# Editing a nanobody against a Treponema pyridoxamine 5'-phosphate oxidase family protein

The target was a pyridoxamine 5'-phosphate oxidase family protein from Treponema.

Target sequence: MAWTQEKALTYAEEAQSAILVTVTEGGLPEVRHVGGYGIVTSEKGAIFYLNTGKDSAKVAQIARNPSVSLIFQHGHQDGLKNVTLYGKARLAAEEERPEAEAAIHKRRPQAVFDDTKVIVKVQVEKIKVLDFSEEVKVQEIKL

Starting nanobody, numbered sequentially: EVQLVESGGGLVQAGGSLRLSCVASGITLGSNQLAWYRQPPGNERDWVATIFKKLTYYADSVKGRFTVSRDNAKNTLYLQMNSLEPEDTATYYCWDGYNEIWGQGTLVTVSS

The predicted pose of the binder on its target:
Amino acid sequence: MAWTQEKALTYAEEAQSAILVTVTEGGLPEVRHVGGYGIVTSEKGAIFYLNTGKDSAKVAQIARNPSVSLIFQHGHQDGLKNVTLYGKARLAAEEERPEAEAAIHKRRPQAVFDDTKVIVKVQVEKIKVLDFSEEVKVQEIKL
Amino acid sequence: EVQLVESGGGLVQAGGSLRLSCVASGITLGSNQLAWYRQPPGNERDWVATIFKKLTYYADSVKGRFTVSRDNAKNTLYLQMNSLEPEDTATYYCWDGYNEIWGQGTLVTVSS
Repeated sequence: MAWTQEKALTYAEEAQSAILVTVTEGGLPEVRHVGGYGIVTSEKGAIFYLNTGKDSAKVAQIARNPSVSLIFQHGHQDGLKNVTLYGKARLAAEEERPEAEAAIHKRRPQAVFDDTKVIVKVQVEKIKVLDFSEEVKVQEIKL
Repeated sequence: EVQLVESGGGLVQAGGSLRLSCVASGITLGSNQLAWYRQPPGNERDWVATIFKKLTYYADSVKGRFTVSRDNAKNTLYLQMNSLEPEDTATYYCWDGYNEIWGQGTLVTVSS
């Protein structure tokens, strides 16, 4: 059966690993694992929140170029499936922090939101699902 | 009505300084991620600087010469531009990333 938006976002929320891709000043992609994240869905679409170091390269890169992507997999056995989110990133405003912290705490109850950290907000614009067990192996969902 | 209005642009000699202001109305800038961009004549809009709370980020080309700051009591974003060069000639725009709103721009011309 075709993947729904809800199924894809649940897959991403439950994933063992997530990789964030940012764009460097020179236009090259840069990648790293991220774990301190949560996902929120609503009538306004899907939002990925990430708790990360305020002085990190990824935050400086997002400040310059908001274009990001994220790929999610459930380990080696699930290598025939993945979900990729595409969107625009910025730092979460103060009024967004309660929602962001709740979403991140749902996945990581021990997350710490101190003054060494910032929260990155990604407004998801597109979801790509790869699933070789499906008849249609590649699906795209625009939000 | 929601607006961002830039001011403080003008003609300045190389080596000089200008201070740009961006006053918001209809919204509160608060701790929003705010930025300055510039568009040189005949070119694409380039990122200049970003401020989020007390954190600041700068394009390499302006680092050490430009300072972004915010005065929440005046609901105003500033760009202090020192040691100006002819390559800094552009229309400067402020951007509120939370509300996704651009200002109208203010022209800065740096003569040699």

All structures and binding outcomes described here were computed rather than measured.

## Round 1: N32S/Y98W

Adding N32S/Y98W was predicted to make binding far weaker than for the parent, the best design so far. In the binder, N32 of CDR1 had only grazed target A93, whereas Y98 of CDR3 had rested against target R90, A93, E95 and E96. The variant could not be placed reliably. Tryptophan may have been too bulky, but the two edits were not separated.

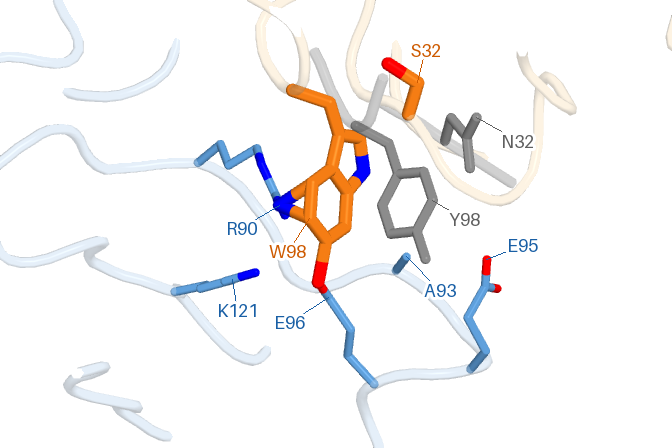
N32S/Y98W near target R90, A93, E95 and E96, with old side chains gray, new ones orange and target residues blue. Here and below, any dashes link polar atoms that lie close in one sampled model; the text follows the consensus of the predictions, so the two can differ.

## Round 2: Q33E

Taken alone, Q33E was expected to bind far less tightly than the parent. Binder Q33, in CDR1, had hydrogen-bonded to the backbone of target L91, and no dependable binding mode emerged with glutamate. The two side chains are similar in shape, which suggested that the negative charge or the missing amide donor was responsible.

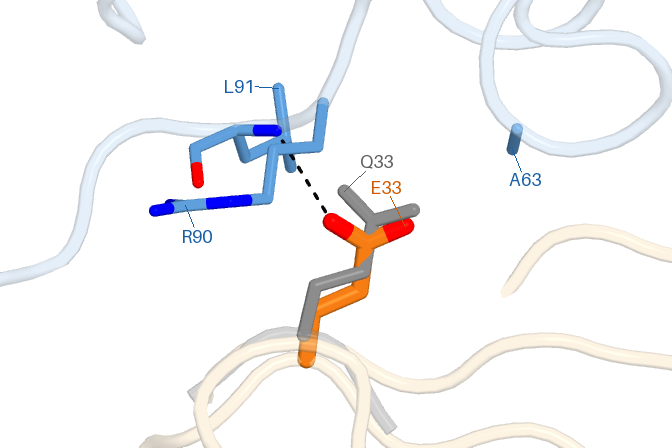
Q33E beside target A63, R90 and L91.

## Round 3: F52W

F52W yielded a binder modelled to grip far less firmly than the parent. In CDR2, F52 had lain against a hydrophobic patch formed by target L91, A92 and V118. The variant's position was uncertain, perhaps because the larger indole did not fit there.

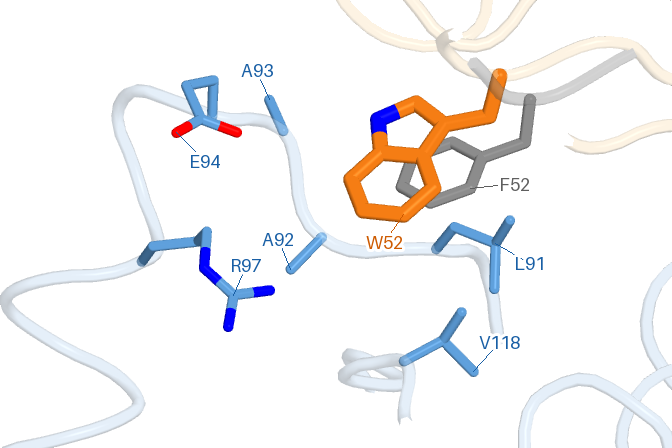
F52W among target L91, A92, A93 and V118.

## Round 4: F52L

Relative to the parent, F52L was predicted to bind far worse. Leucine preserved hydrophobicity but gave no convincing complex. With both a larger and a smaller residue disfavored, the patch around target L91 and V118 appeared to need the size and flat shape of a phenyl ring.

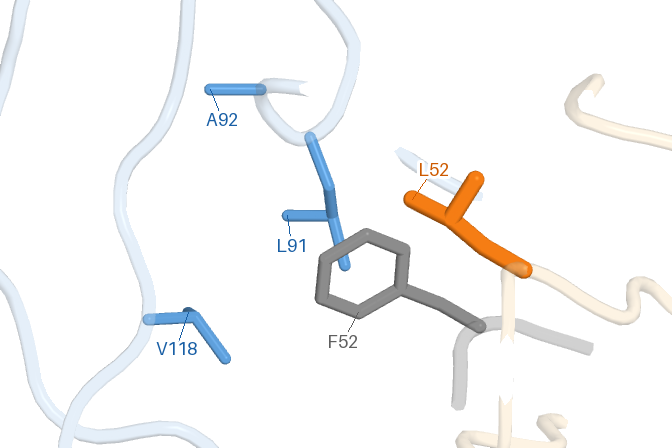
F52L facing target L91, A92 and V118.

## Round 5: T50S

The calculations placed T50S far below the parent. Binder T50, in CDR2, had touched target A63, and the serine variant found no reliable placement. Serine keeps the hydroxyl but lacks the methyl group, so nonpolar bulk probably mattered here.

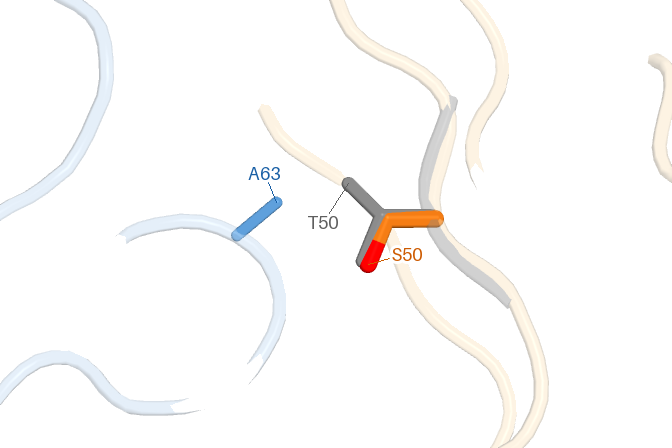
T50S laid onto the parent's pose, next to target A63.

## Round 6: T50F

With T50F in place, predicted binding was about the same as for the parent. The ring kept the contact with target A63 and also reached L91, but binder F52 lost target A92 and binder L55 lost target K54. These changes may have cancelled out, and threonine was retained.

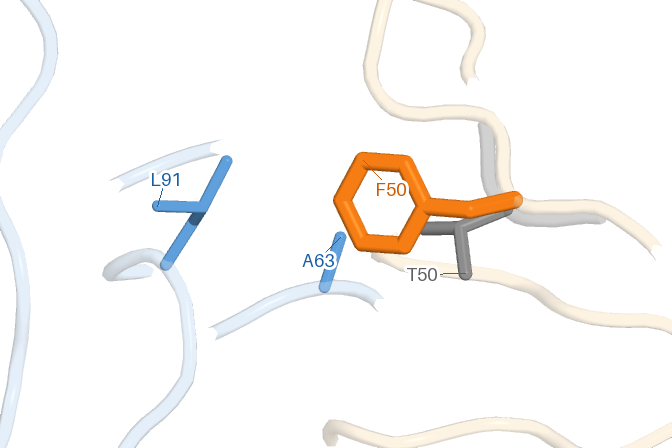
T50F with target A63 and L91.

## Round 7: G97L

Adding G97L was expected to weaken binding greatly. The backbone of G97, in CDR3, had hydrogen-bonded to target R90. No trustworthy pose was obtained with leucine, whose branched side chain may have crowded this close approach or reshaped the loop.

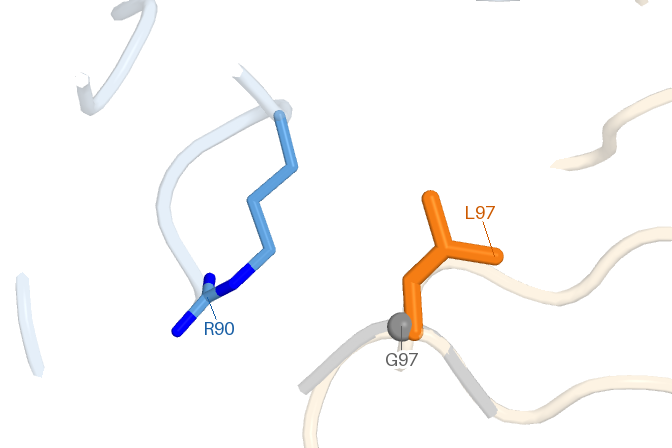
G97L beside target R90.

## Round 8: T50V/L55Q

Taken as a pair, T50V/L55Q was predicted to bind far less tightly than the parent. Within CDR2, valine removed a hydroxyl next to target A63, and glutamine replaced a leucine that had leaned on target K54. The resulting complex was poorly defined, and either edit could have been the cause.

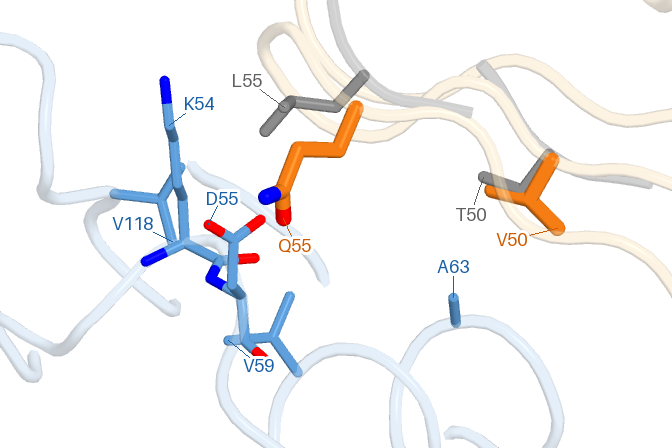
T50V/L55Q laid onto the parent's pose, near target K54, V59, A63 and V118.

## Round 9: L55D

L55D yielded a binder computed to grip less firmly than the parent, which remained the starting design. Although aspartate could in principle pair with target K54, no reliable pose supported this. The leucine may have been useful as nonpolar cover for the lysine's hydrocarbon stem.

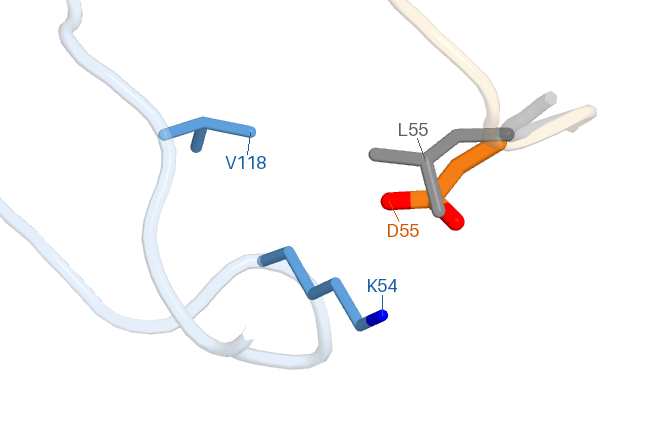
L55D laid onto the parent's pose, near target K54 and V118.

## Round 10: S31R/Y57M

Relative to the parent, S31R/Y57M was predicted to bind far better, and it became the new parent. In CDR1, R31 only brushed target E94, as serine had. In CDR2, M57 kept tyrosine's contacts with the helical target residues V59, A60 and A63 but gave up its hydrogen bond to the K54 backbone. Binder L55 also lost touch with target K54.

The contacts alone did not explain the gain. Flexible methionine may have fitted the small hydrophobic side chains better, or arginine may have been attracted to target E94, but neither edit was tested alone.

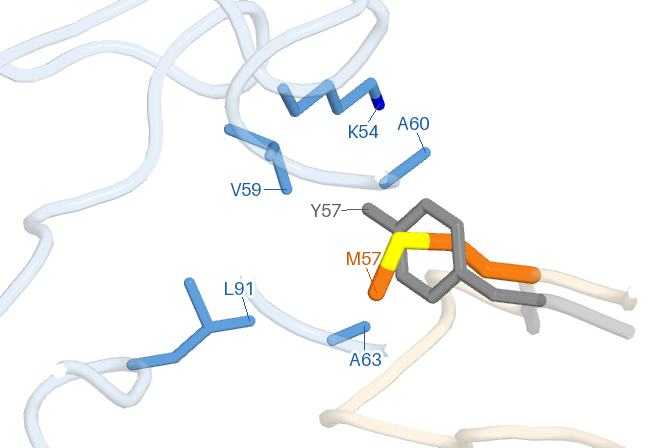
Y57M with target K54, V59, A60 and A63.

## Round 11: Q33E

The calculations put Q33E far below the new parent. This time glutamate was modelled with the same contacts as glutamine, lying against target L91 and hydrogen-bonding to its backbone, so no lost contact accounted for the drop. The cost of partly burying a charge would fit both tests of this edit.

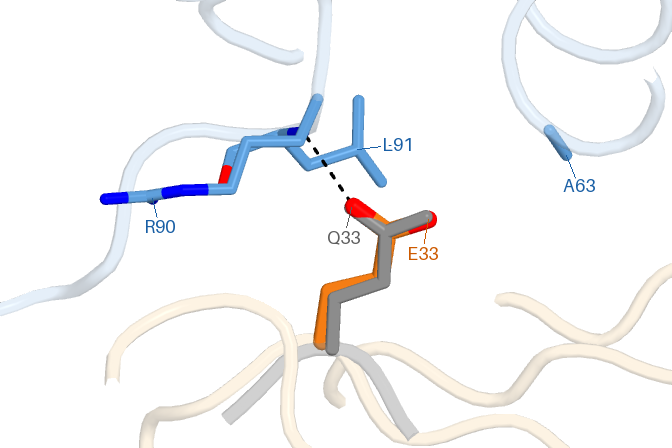
Q33E near target A63, R90 and L91.

## Round 12: Y98R

With Y98R in place, computed binding roughly matched the parent's. Binder Y98 had contacted target A93 and E96 in this parent. Arginine kept A93, lost E96 and formed a salt bridge with target E95, but it also approached the positive target R90. Repulsion may have offset attraction, and tyrosine was kept.

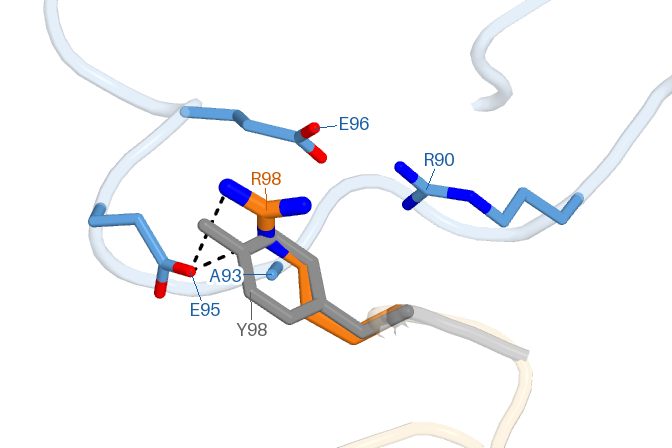
Y98R among target R90, A93, E95 and E96.

## Round 13: F52L

Adding F52L to the current parent was predicted to make binding far weaker. Phenylalanine had still covered target L91, A92 and V118, and leucine again left the pose unresolved. S31R/Y57M had apparently not relieved the dependence on this ring.

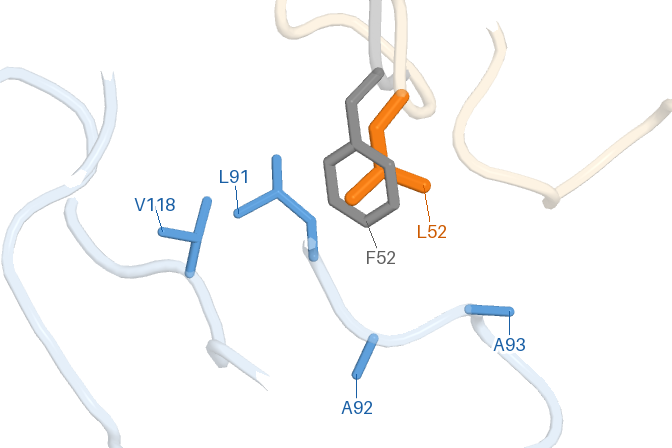
F52L near target L91, A92, A93 and V118.

## Round 14: F52A/G97L

Taken together, F52A/G97L was expected to bind far less tightly than the parent. The edits removed the ring from target L91, A92 and V118 and added bulk beside target R90, and no credible pose resulted. G97L had already been damaging alone, so the share due to alanine was unknown.

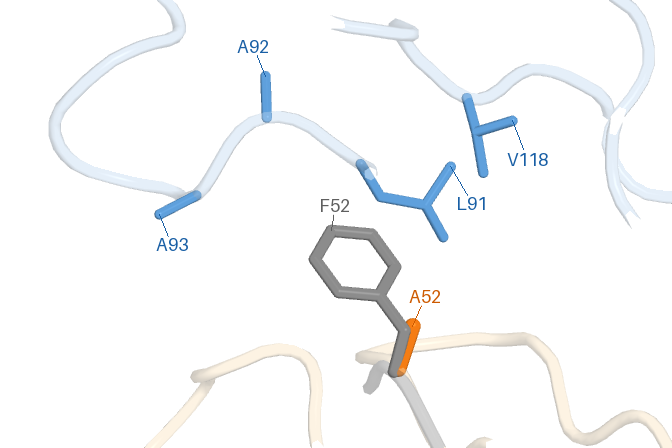
F52A laid onto the parent's pose, facing target L91, A92, A93 and V118.

## Round 15: G97P

G97P yielded a binder modelled to grip more firmly than the parent, and it was carried forward. Proline gave up the backbone hydrogen bond to target R90 and only skimmed that residue, while binder F52 lost target A92. However, binder N32 now settled against target A93 and hydrogen-bonded to the E94 backbone. Unlike leucine, proline is compact and restricts the backbone, so it may have held CDR3 in a shape that let CDR1 sit closer.

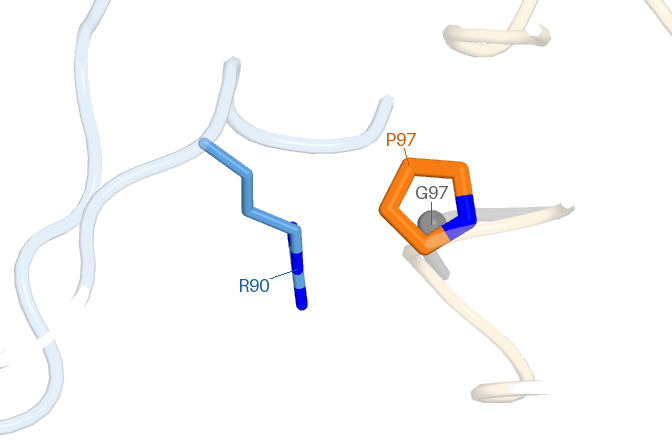
G97P beside target R90.

## Round 16: N99R

Relative to the parent, N99R was predicted to bind better, and it too was kept. Neither residue at this CDR3 position made a persistent contact with the target, so direct interactions offered no explanation. Longer-range attraction to the acidic target residues E94, E95 and E96 was one possibility.

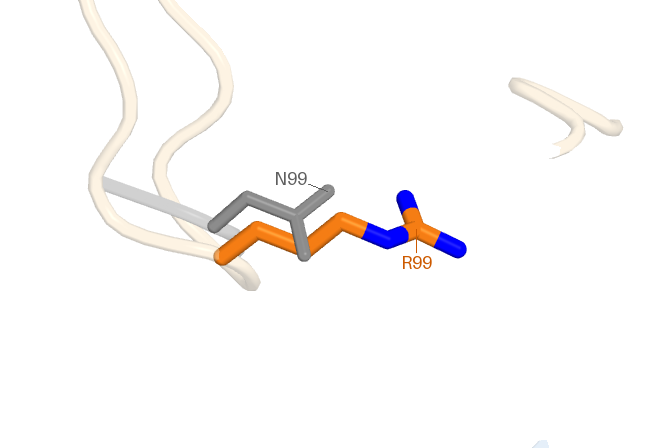
N99R, with no target residue close enough to be drawn.

## Round 17: N32H/T50G

The calculations ranked N32H/T50G far below the parent. Histidine stayed against target A93 but lost asparagine's hydrogen bonds to target E95 and the E94 backbone, while glycine lost the contact with target A63. Binder Y98 also parted from target E95, although framework W47 gained a hydrogen bond to the target's A63 backbone. Losing bulk at position 50 echoed T50S, but either edit could have contributed.

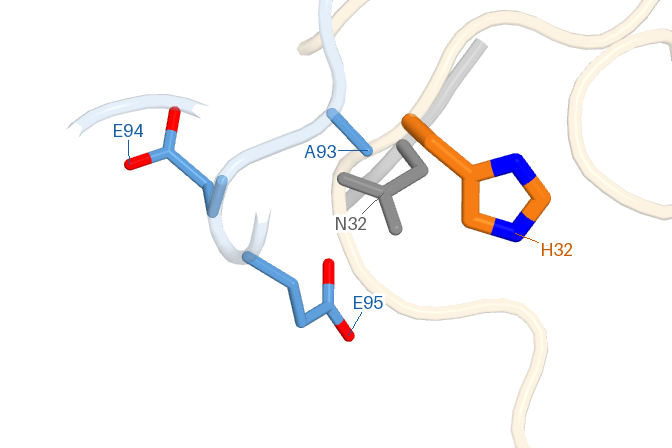
N32H near target A93, E94 and E95.

## The design carrying S31R/Y57M/G97P/N99R

The best design overall came from round 16. It was predicted to bind far better than the starting nanobody, and its interface was modelled with confidence.

Final sequence: EVQLVESGGGLVQAGGSLRLSCVASGITLGRNQLAWYRQPPGNERDWVATIFKKLTMYADSVKGRFTVSRDNAKNTLYLQMNSLEPEDTATYYCWDPYREIWGQGTLVTVSS

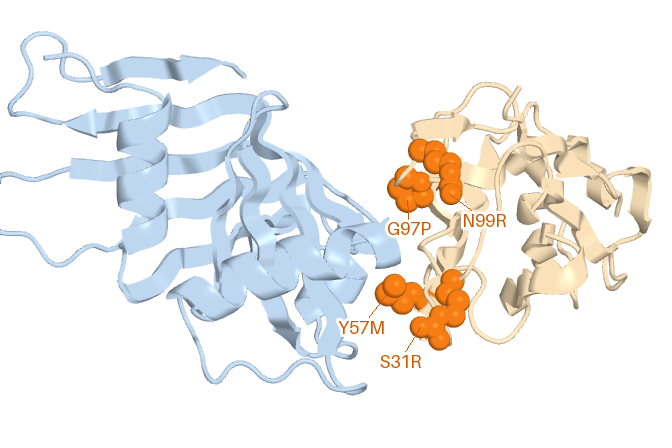
The final complex, with the target pale blue, the binder pale orange and the S31R/Y57M/G97P/N99R side chains as orange spheres.

The predictions favored a binder that fitted closely along the target's R90–E96 stretch. The clearest requirements were phenylalanine at binder position 52, against target L91 and V118, and neutral glutamine at 33, bonded to the L91 backbone. In the final model, binder N32 added hydrogen bonds to target E94 and E95, P97 rested on target R90, and Y98 spanned target R90, A93, E95 and E96. Arginine was tolerated at binder position 98 and favored at 99.

On the target helix bearing V59, A60, A63 and R64, the predictions favored nonpolar contact, supplied by binder W47, T50 and M57, with phenylalanine serving about equally well at 50. M57 was favored jointly with binder R31, which formed a salt bridge with target E94 in the final model. The predictions argued against tryptophan or leucine at binder position 52, acidic residues at 33 or 55, serine at 50 and leucine at 97.